Researcher: The target is a heavy metal transporter from Bacteroidota.

Target sequence: MKTNIIVENLKCNGCANTIRKDVGHLPGVEAVEVNVNSGCVTITHSHEAVALAVRAKLMHLGYPEVDSVHGVSKLALNARSYVSCAVGKMS

Starting nanobody, numbered sequentially along the chain: QVQLQESGGGLVQAGGSLRLSCAVSGIDASDADMYWYRQAPGKQRELVAIIFDDDKIFYADSAKGRFTISRDNTKNTVYLQMDNLKPEDTAVYYCNAERDYRNYWGQGTQVTVSS

The predicted pose of the binder on its target:
Amino acid sequence: MKTNIIVENLKCNGCANTIRKDVGHLPGVEAVEVNVNSGCVTITHSHEAVALAVRAKLMHLGYPEVDSVHGVSKLALNARSYVSCAVGKMS
Amino acid sequence: QVQLQESGGGLVQAGGSLRLSCAVSGIDASDADMYWYRQAPGKQRELVAIIFDDDKIFYADSAKGRFTISRDNTKNTVYLQMDNLKPEDTAVYYCNAERDYRNYWGQGTQVTVSS
């Protein structure tokens, strides 16, 4: 099954490579596709519960799902994400 | 060489508490992302909680407010404190360690919650 996760802070190919590696090794993840332009991480996975672990990993890496933050603070987090992407690209 | 062994499961009345332990050998639990999963009969395995190698914690909605994950580095052991247990918490609980893009699993411990 496939799940599309729209994330914040996804600005560059370095970020996408980190996501592919770290998410791709989670149990039950079969494939990872990352679209930087749309901020969409698409996972192919064995069952529905796998997606929750993927979302938790993405949040820990600095790429929280758009709907995972409260109200107005989502806009403030988006403003900070441009700086985070520049630092993440260096890793 | 890497071994995870869960313990602390059993039969408990609804509203009761259990503490699960995951004893880790062959790696340091502090250097791994540590997971608790559970699987009820006839259902797919689901995430319960994570403690990351930087001590940040994630709970699934089913666990929030009732379960607490922790790590004791001196014993190389991860715990899941389960409070206010409900019959729907009945499952085999599995410990998983993720380090260096590898996954290690325990054999599971049965938790049965009766009404």

Modeller: All structures and binding changes here are computed rather than measured, reflecting how a prediction rates each variant's interface.

Researcher: The first round changes the binder's CDR3 loop: E to L at position 98 and Y to Q at 101. Does that strengthen or weaken the complex?

Modeller: Neither, by prediction, so the starting design stays the baseline. Position 98 trades a salt bridge with target K57 for packing against target H25 and L26. Q101 keeps target H25 but loses the tyrosine's contacts with K21 and D22. Gains and losses may cancel.

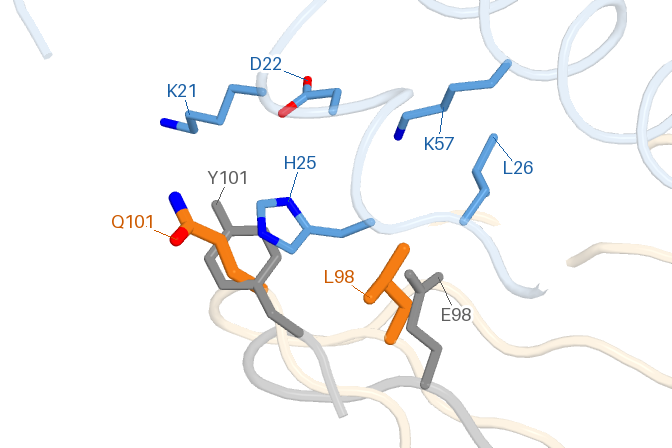
E to L at 98 and Y to Q at 101, with old side chains gray, new ones orange, and target K21, D22, H25, L26 and K57 blue. In every panel, a dashed line is a polar contact in that particular model; the text counts only contacts that most of the models share.

Researcher: What do F to W at position 52, in CDR2, and E to Y at 98 do to binding?

Modeller: They enhance predicted binding, and both enter the baseline. The larger W52 ring reaches target A56 as well as H60. Y98 gives up the salt bridge, but hydrogen-bonds to target D22 and lies against H25. Either substitution could supply the gain.

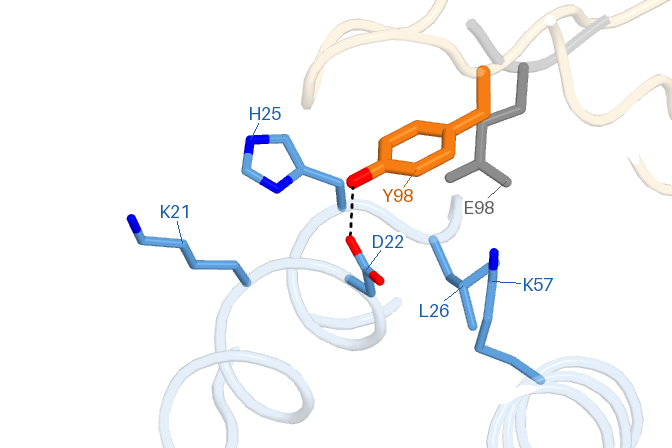
E to Y at 98, near target D22, H25 and K57.

Researcher: Is F to W at position 58, in CDR2, with Y to T at 98 enhancing, neutral or detrimental?

Modeller: Detrimental to predicted affinity. W58 covers target L52 and A56 just as phenylalanine does, but the short T98 loses target D22 and only grazes H25 and P27. Binder Y35 and R45 also lose contacts with target L26 and H47, respectively.

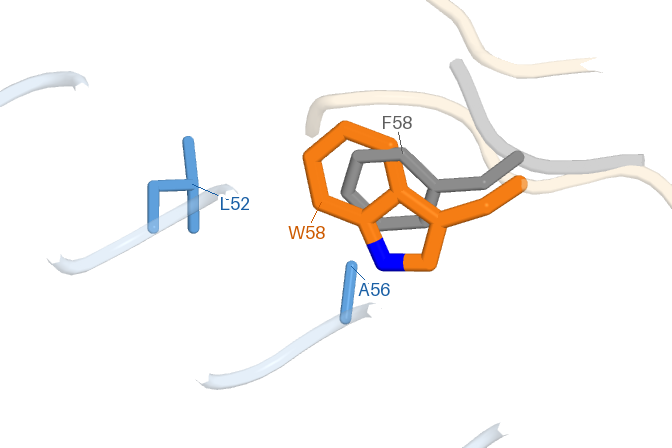
F to W at 58, beside target L52 and A56.

Researcher: True or false: W to F at position 52 with R to Y at 99 favors binding over the baseline.

Modeller: False; the pair is predicted to disfavor it. F52 retains target H60 but no longer reaches A56. Neither residue at 99 makes a lasting target contact, so the smaller ring is the likelier cause.

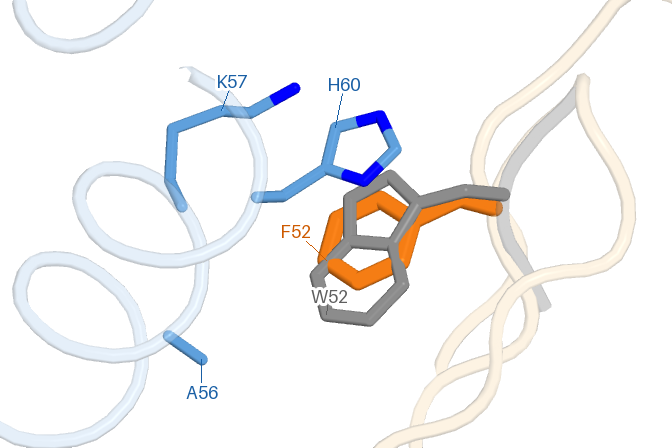
W to F at 52, with target A56, K57 and H60.

Researcher: Does Y to P at position 98 alone strengthen or weaken the complex?

Modeller: It weakens the modelled complex. Proline still meets target H25 but cannot hydrogen-bond to D22. That loss plausibly matters, though proline may also constrain the loop.

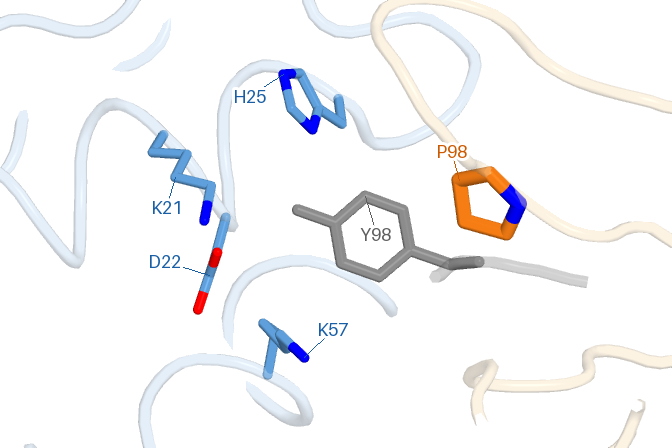
Y to P at 98, with target K21, D22, H25 and K57.

Researcher: Explain what Y to R at position 101 does to binding.

Modeller: It enhances computed binding and joins the baseline. Like the tyrosine, R101 rests against target K21 and H25, but it adds packing and a salt bridge with D22. That attraction seems to outweigh the nearby positive charge of K21. Binder Y98 now bonds to the backbone of target D22 and touches L26, which binder Y35 releases.

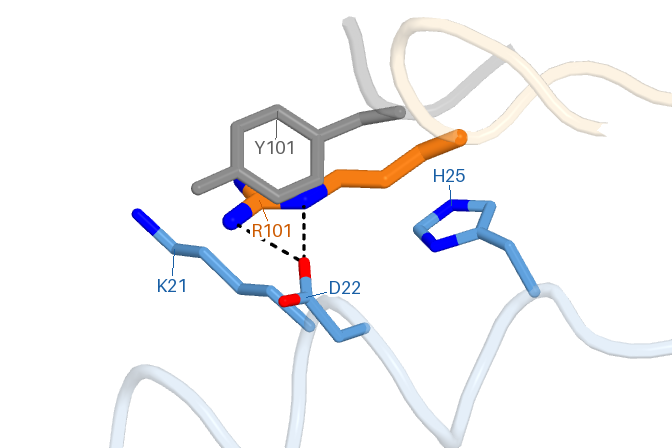
Y to R at 101, among target K21, D22 and H25.

Researcher: How would you classify K to N at position 56 with F to L at 58?

Modeller: Strongly detrimental in the prediction. In the baseline, binder K56 only brushes target H60, while F58 covers target L52 and A56. The variant cannot be placed reliably, so its contacts offer no explanation.

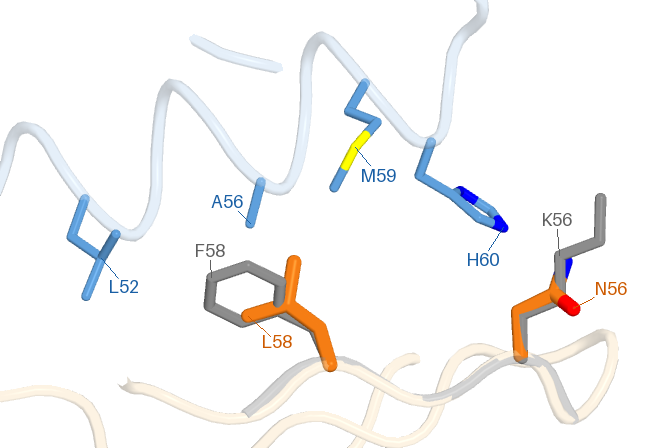
K to N at 56 and F to L at 58, overlaid on the earlier pose beside target L52, A56, M59 and H60.

Researcher: True or false: K to L at position 56 with Y to L at 98 favors binding.

Modeller: False; binding is expected to weaken. Binder L56 settles against target H60, but L98 keeps only target H25, losing L26 and the bond to the D22 backbone. Binder R101 also loses its packing against D22. The CDR3 losses may outweigh the added contact at 56.

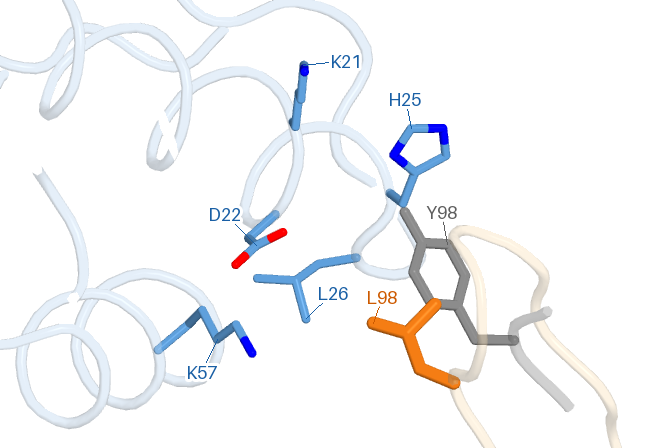
Y to L at 98, near target D22, H25 and L26.

Researcher: Is the complex stronger or weaker with I to L at position 50 and F to I at 58, both in CDR2?

Modeller: Far weaker, as modelled. Baseline I50 hardly reaches target A56, whereas F58 sits against target L52 and A56. Losing that ring is a plausible cause, but no dependable pose emerges to check it.

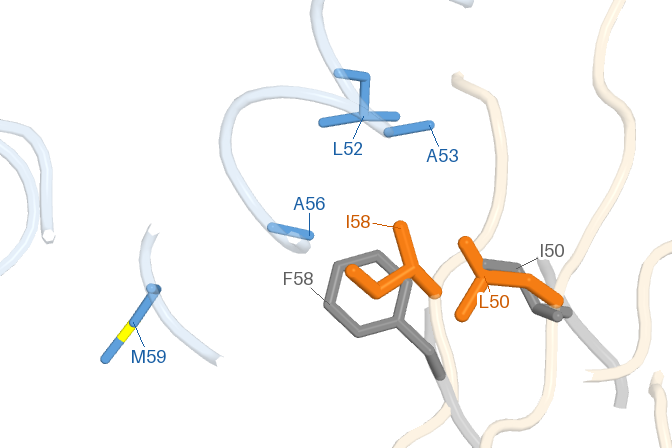
I to L at 50 and F to I at 58, with target L52, A53, A56 and M59.

Researcher: What happens to binding with D to S at position 54 and Y to I at 98?

Modeller: Predicted binding is severely impaired. S54 loses the aspartate's hydrogen bond to target H60 and scarcely touches it. I98 keeps target L26 but loses D22 and H25. Both CDR2 and CDR3 give up polar contacts, and this round cannot apportion the cost.

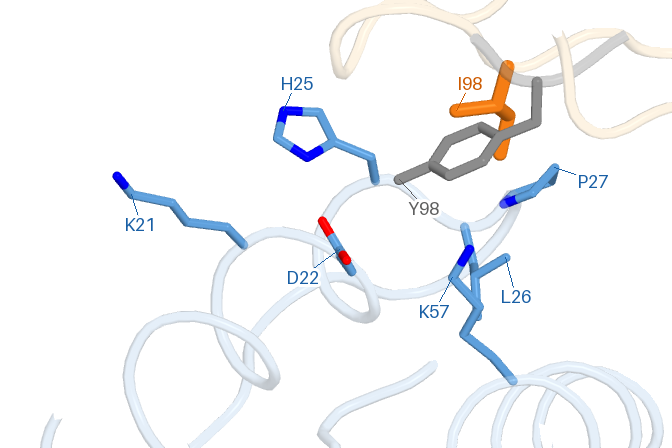
Y to I at 98, near target D22, H25, L26 and P27.

Researcher: Classify D to E at position 33, in CDR1, with N to M at 96, in CDR3.

Modeller: Enhancing, by prediction, and both carry forward. The longer E33 preserves the salt bridge with target K57. M96 packs against target P27, which asparagine only skims, and a nonpolar chain plausibly suits that ring. Binder Y35 and Y37 gain packing against target L26 and P27, respectively, while binder D54 loses its bond to target H60. Binder Y98 leaves L26 and bonds to the side chain of target D22 again. Neither substitution can take sole credit.

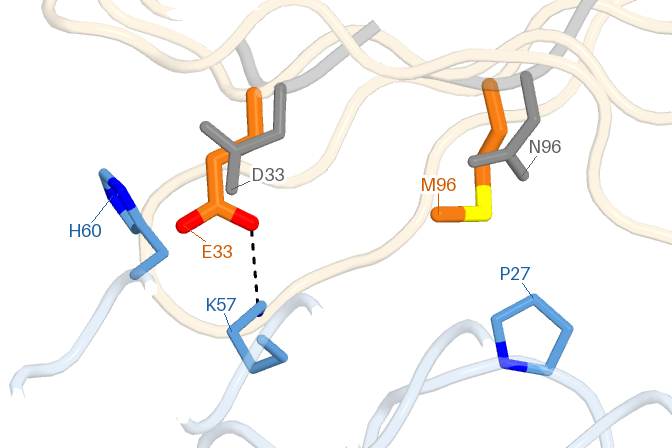
D to E at 33 and N to M at 96, with target P27, K57 and H60.

Researcher: True or false: W to Q at position 52 with Y to R at 98 favors binding.

Modeller: False; the prediction disfavors it heavily. Q52 touches target H60 and bonds to the A56 backbone, but lacks tryptophan's packing across A56 and K57. R98 replaces the bond to target D22's side chain with backbone bonds to D22 and H25, and brings positive charge near K57. Lost aromatic surface and repulsion may outweigh the new polar contacts.

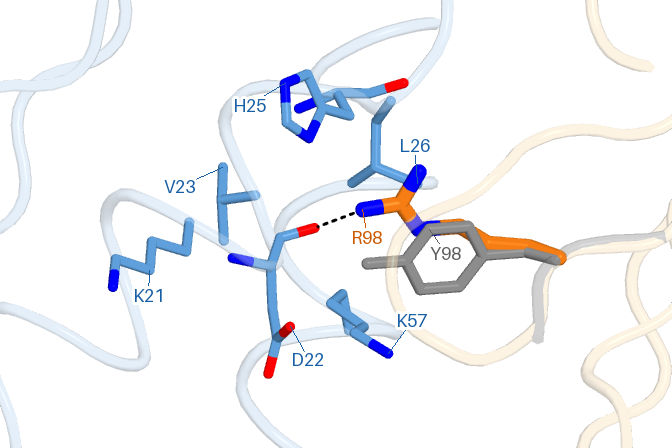
Y to R at 98 near target D22, H25, L26 and K57, with the old binder overlaid on the new pose.

Researcher: Do D to Q at position 53 and M to V at 96 strengthen or weaken the complex?

Modeller: They weaken it in the model. Binder position 53 loses a marginal contact with target H60, and the shorter V96 no longer reaches target P27. Binder W52 also slips off target K57. Reach at 96 may matter, though it is not isolated here.

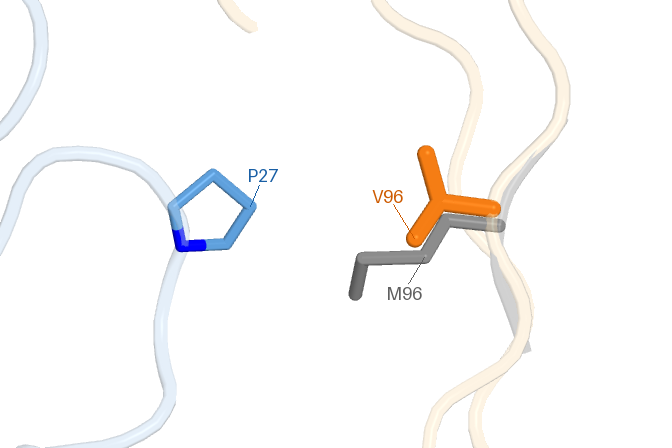
M to V at 96, beside target P27.

Researcher: Explain the effect of W to L at position 52 on its own.

Modeller: It sharply impairs predicted binding. Tryptophan spans target A56, K57 and H60, while the leucine variant has no trustworthy placement. Presumably leucine is too small to replace that broad ring against the helix.

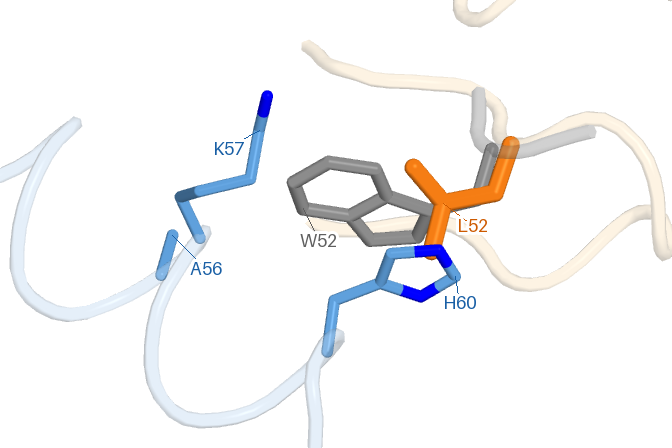
W to L at 52, overlaid on the earlier pose beside target A56, K57 and H60.

Researcher: Is F to L at position 58 with R to I at 101 enhancing, neutral or detrimental?

Modeller: Detrimental to computed affinity. I101 keeps its packing and backbone bond with target H25 but loses K21 and the D22 salt bridge, a likely cost. L58 still contacts target L52 and A56, so leucine there does not always disrupt the pose.

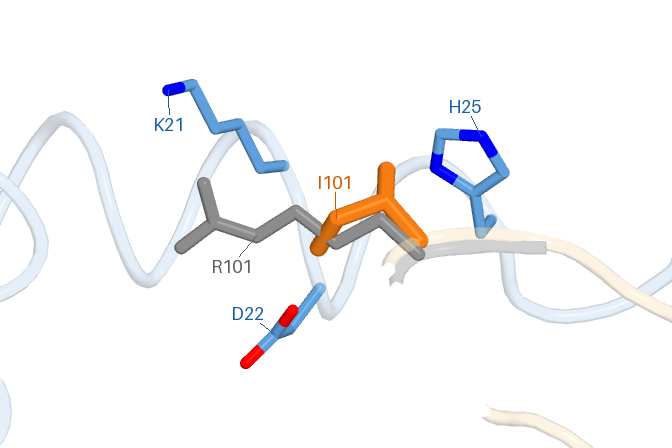
R to I at 101 near target K21, D22 and H25, with the old binder overlaid on the new pose.

Researcher: True or false: Y to E at position 98 with R to M at 101 favors binding.

Modeller: False; weaker binding is predicted. Both new residues touch target H25, and M101 also meets K21, but the hydrogen bond and salt bridge to target D22 disappear, as does the backbone bond to H25. Neither side chain is a natural partner for aspartate, which probably contributes.

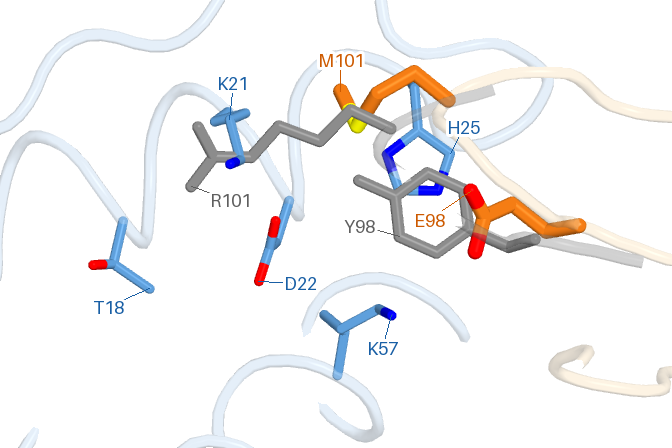
Y to E at 98 and R to M at 101, near target K21, D22, H25 and K57.

Researcher: Which design comes out best overall?

Modeller: The one with E33, W52, M96, Y98 and R101. It is predicted to bind far better than the start, with moderate confidence in its interface.

Its sequence: QVQLQESGGGLVQAGGSLRLSCAVSGIDASDAEMYWYRQAPGKQRELVAIIWDDDKIFYADSAKGRFTISRDNTKNTVYLQMDNLKPEDTAVYYCMAYRDRRNYWGQGTQVTVSS

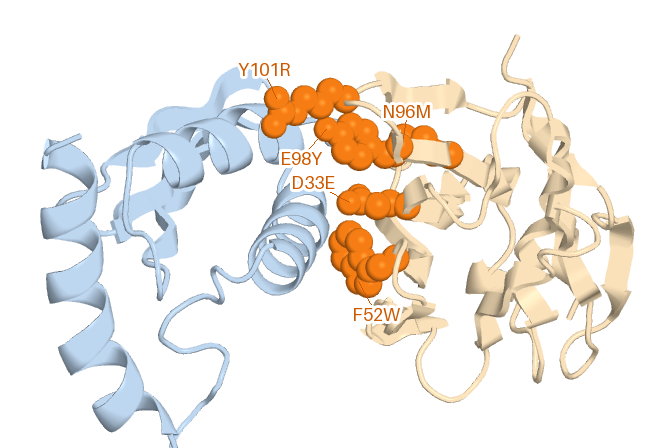
The whole complex, with the target pale blue, the binder pale orange and side chains that differ from the start as orange spheres.

Researcher: What does this target want from a binder?

Modeller: The predictions favor contact with two helical patches and the loops nearby. At target D22 and H25, they favor side chains that both pack and pair with the acid: tyrosine at binder position 98 and arginine at 101. Along target L52 to H60, they favor a broad tryptophan at binder position 52, with phenylalanine at 58 and an acid at 33 facing target K57. A long nonpolar residue at binder position 96 appears to suit target P27, alongside framework Y37 and W105. The unvaried binder Q44, R45 and L47 add contacts at target H47, L52 and A53.

Single substitutions support the choices at binder positions 52, 98 and 101, while those at 33, 58 and 96 rest on paired changes. The predictions argue against shrinking the ring at 52, replacing F58, leaving target D22 without polar partners, or bringing positive charge near target K57.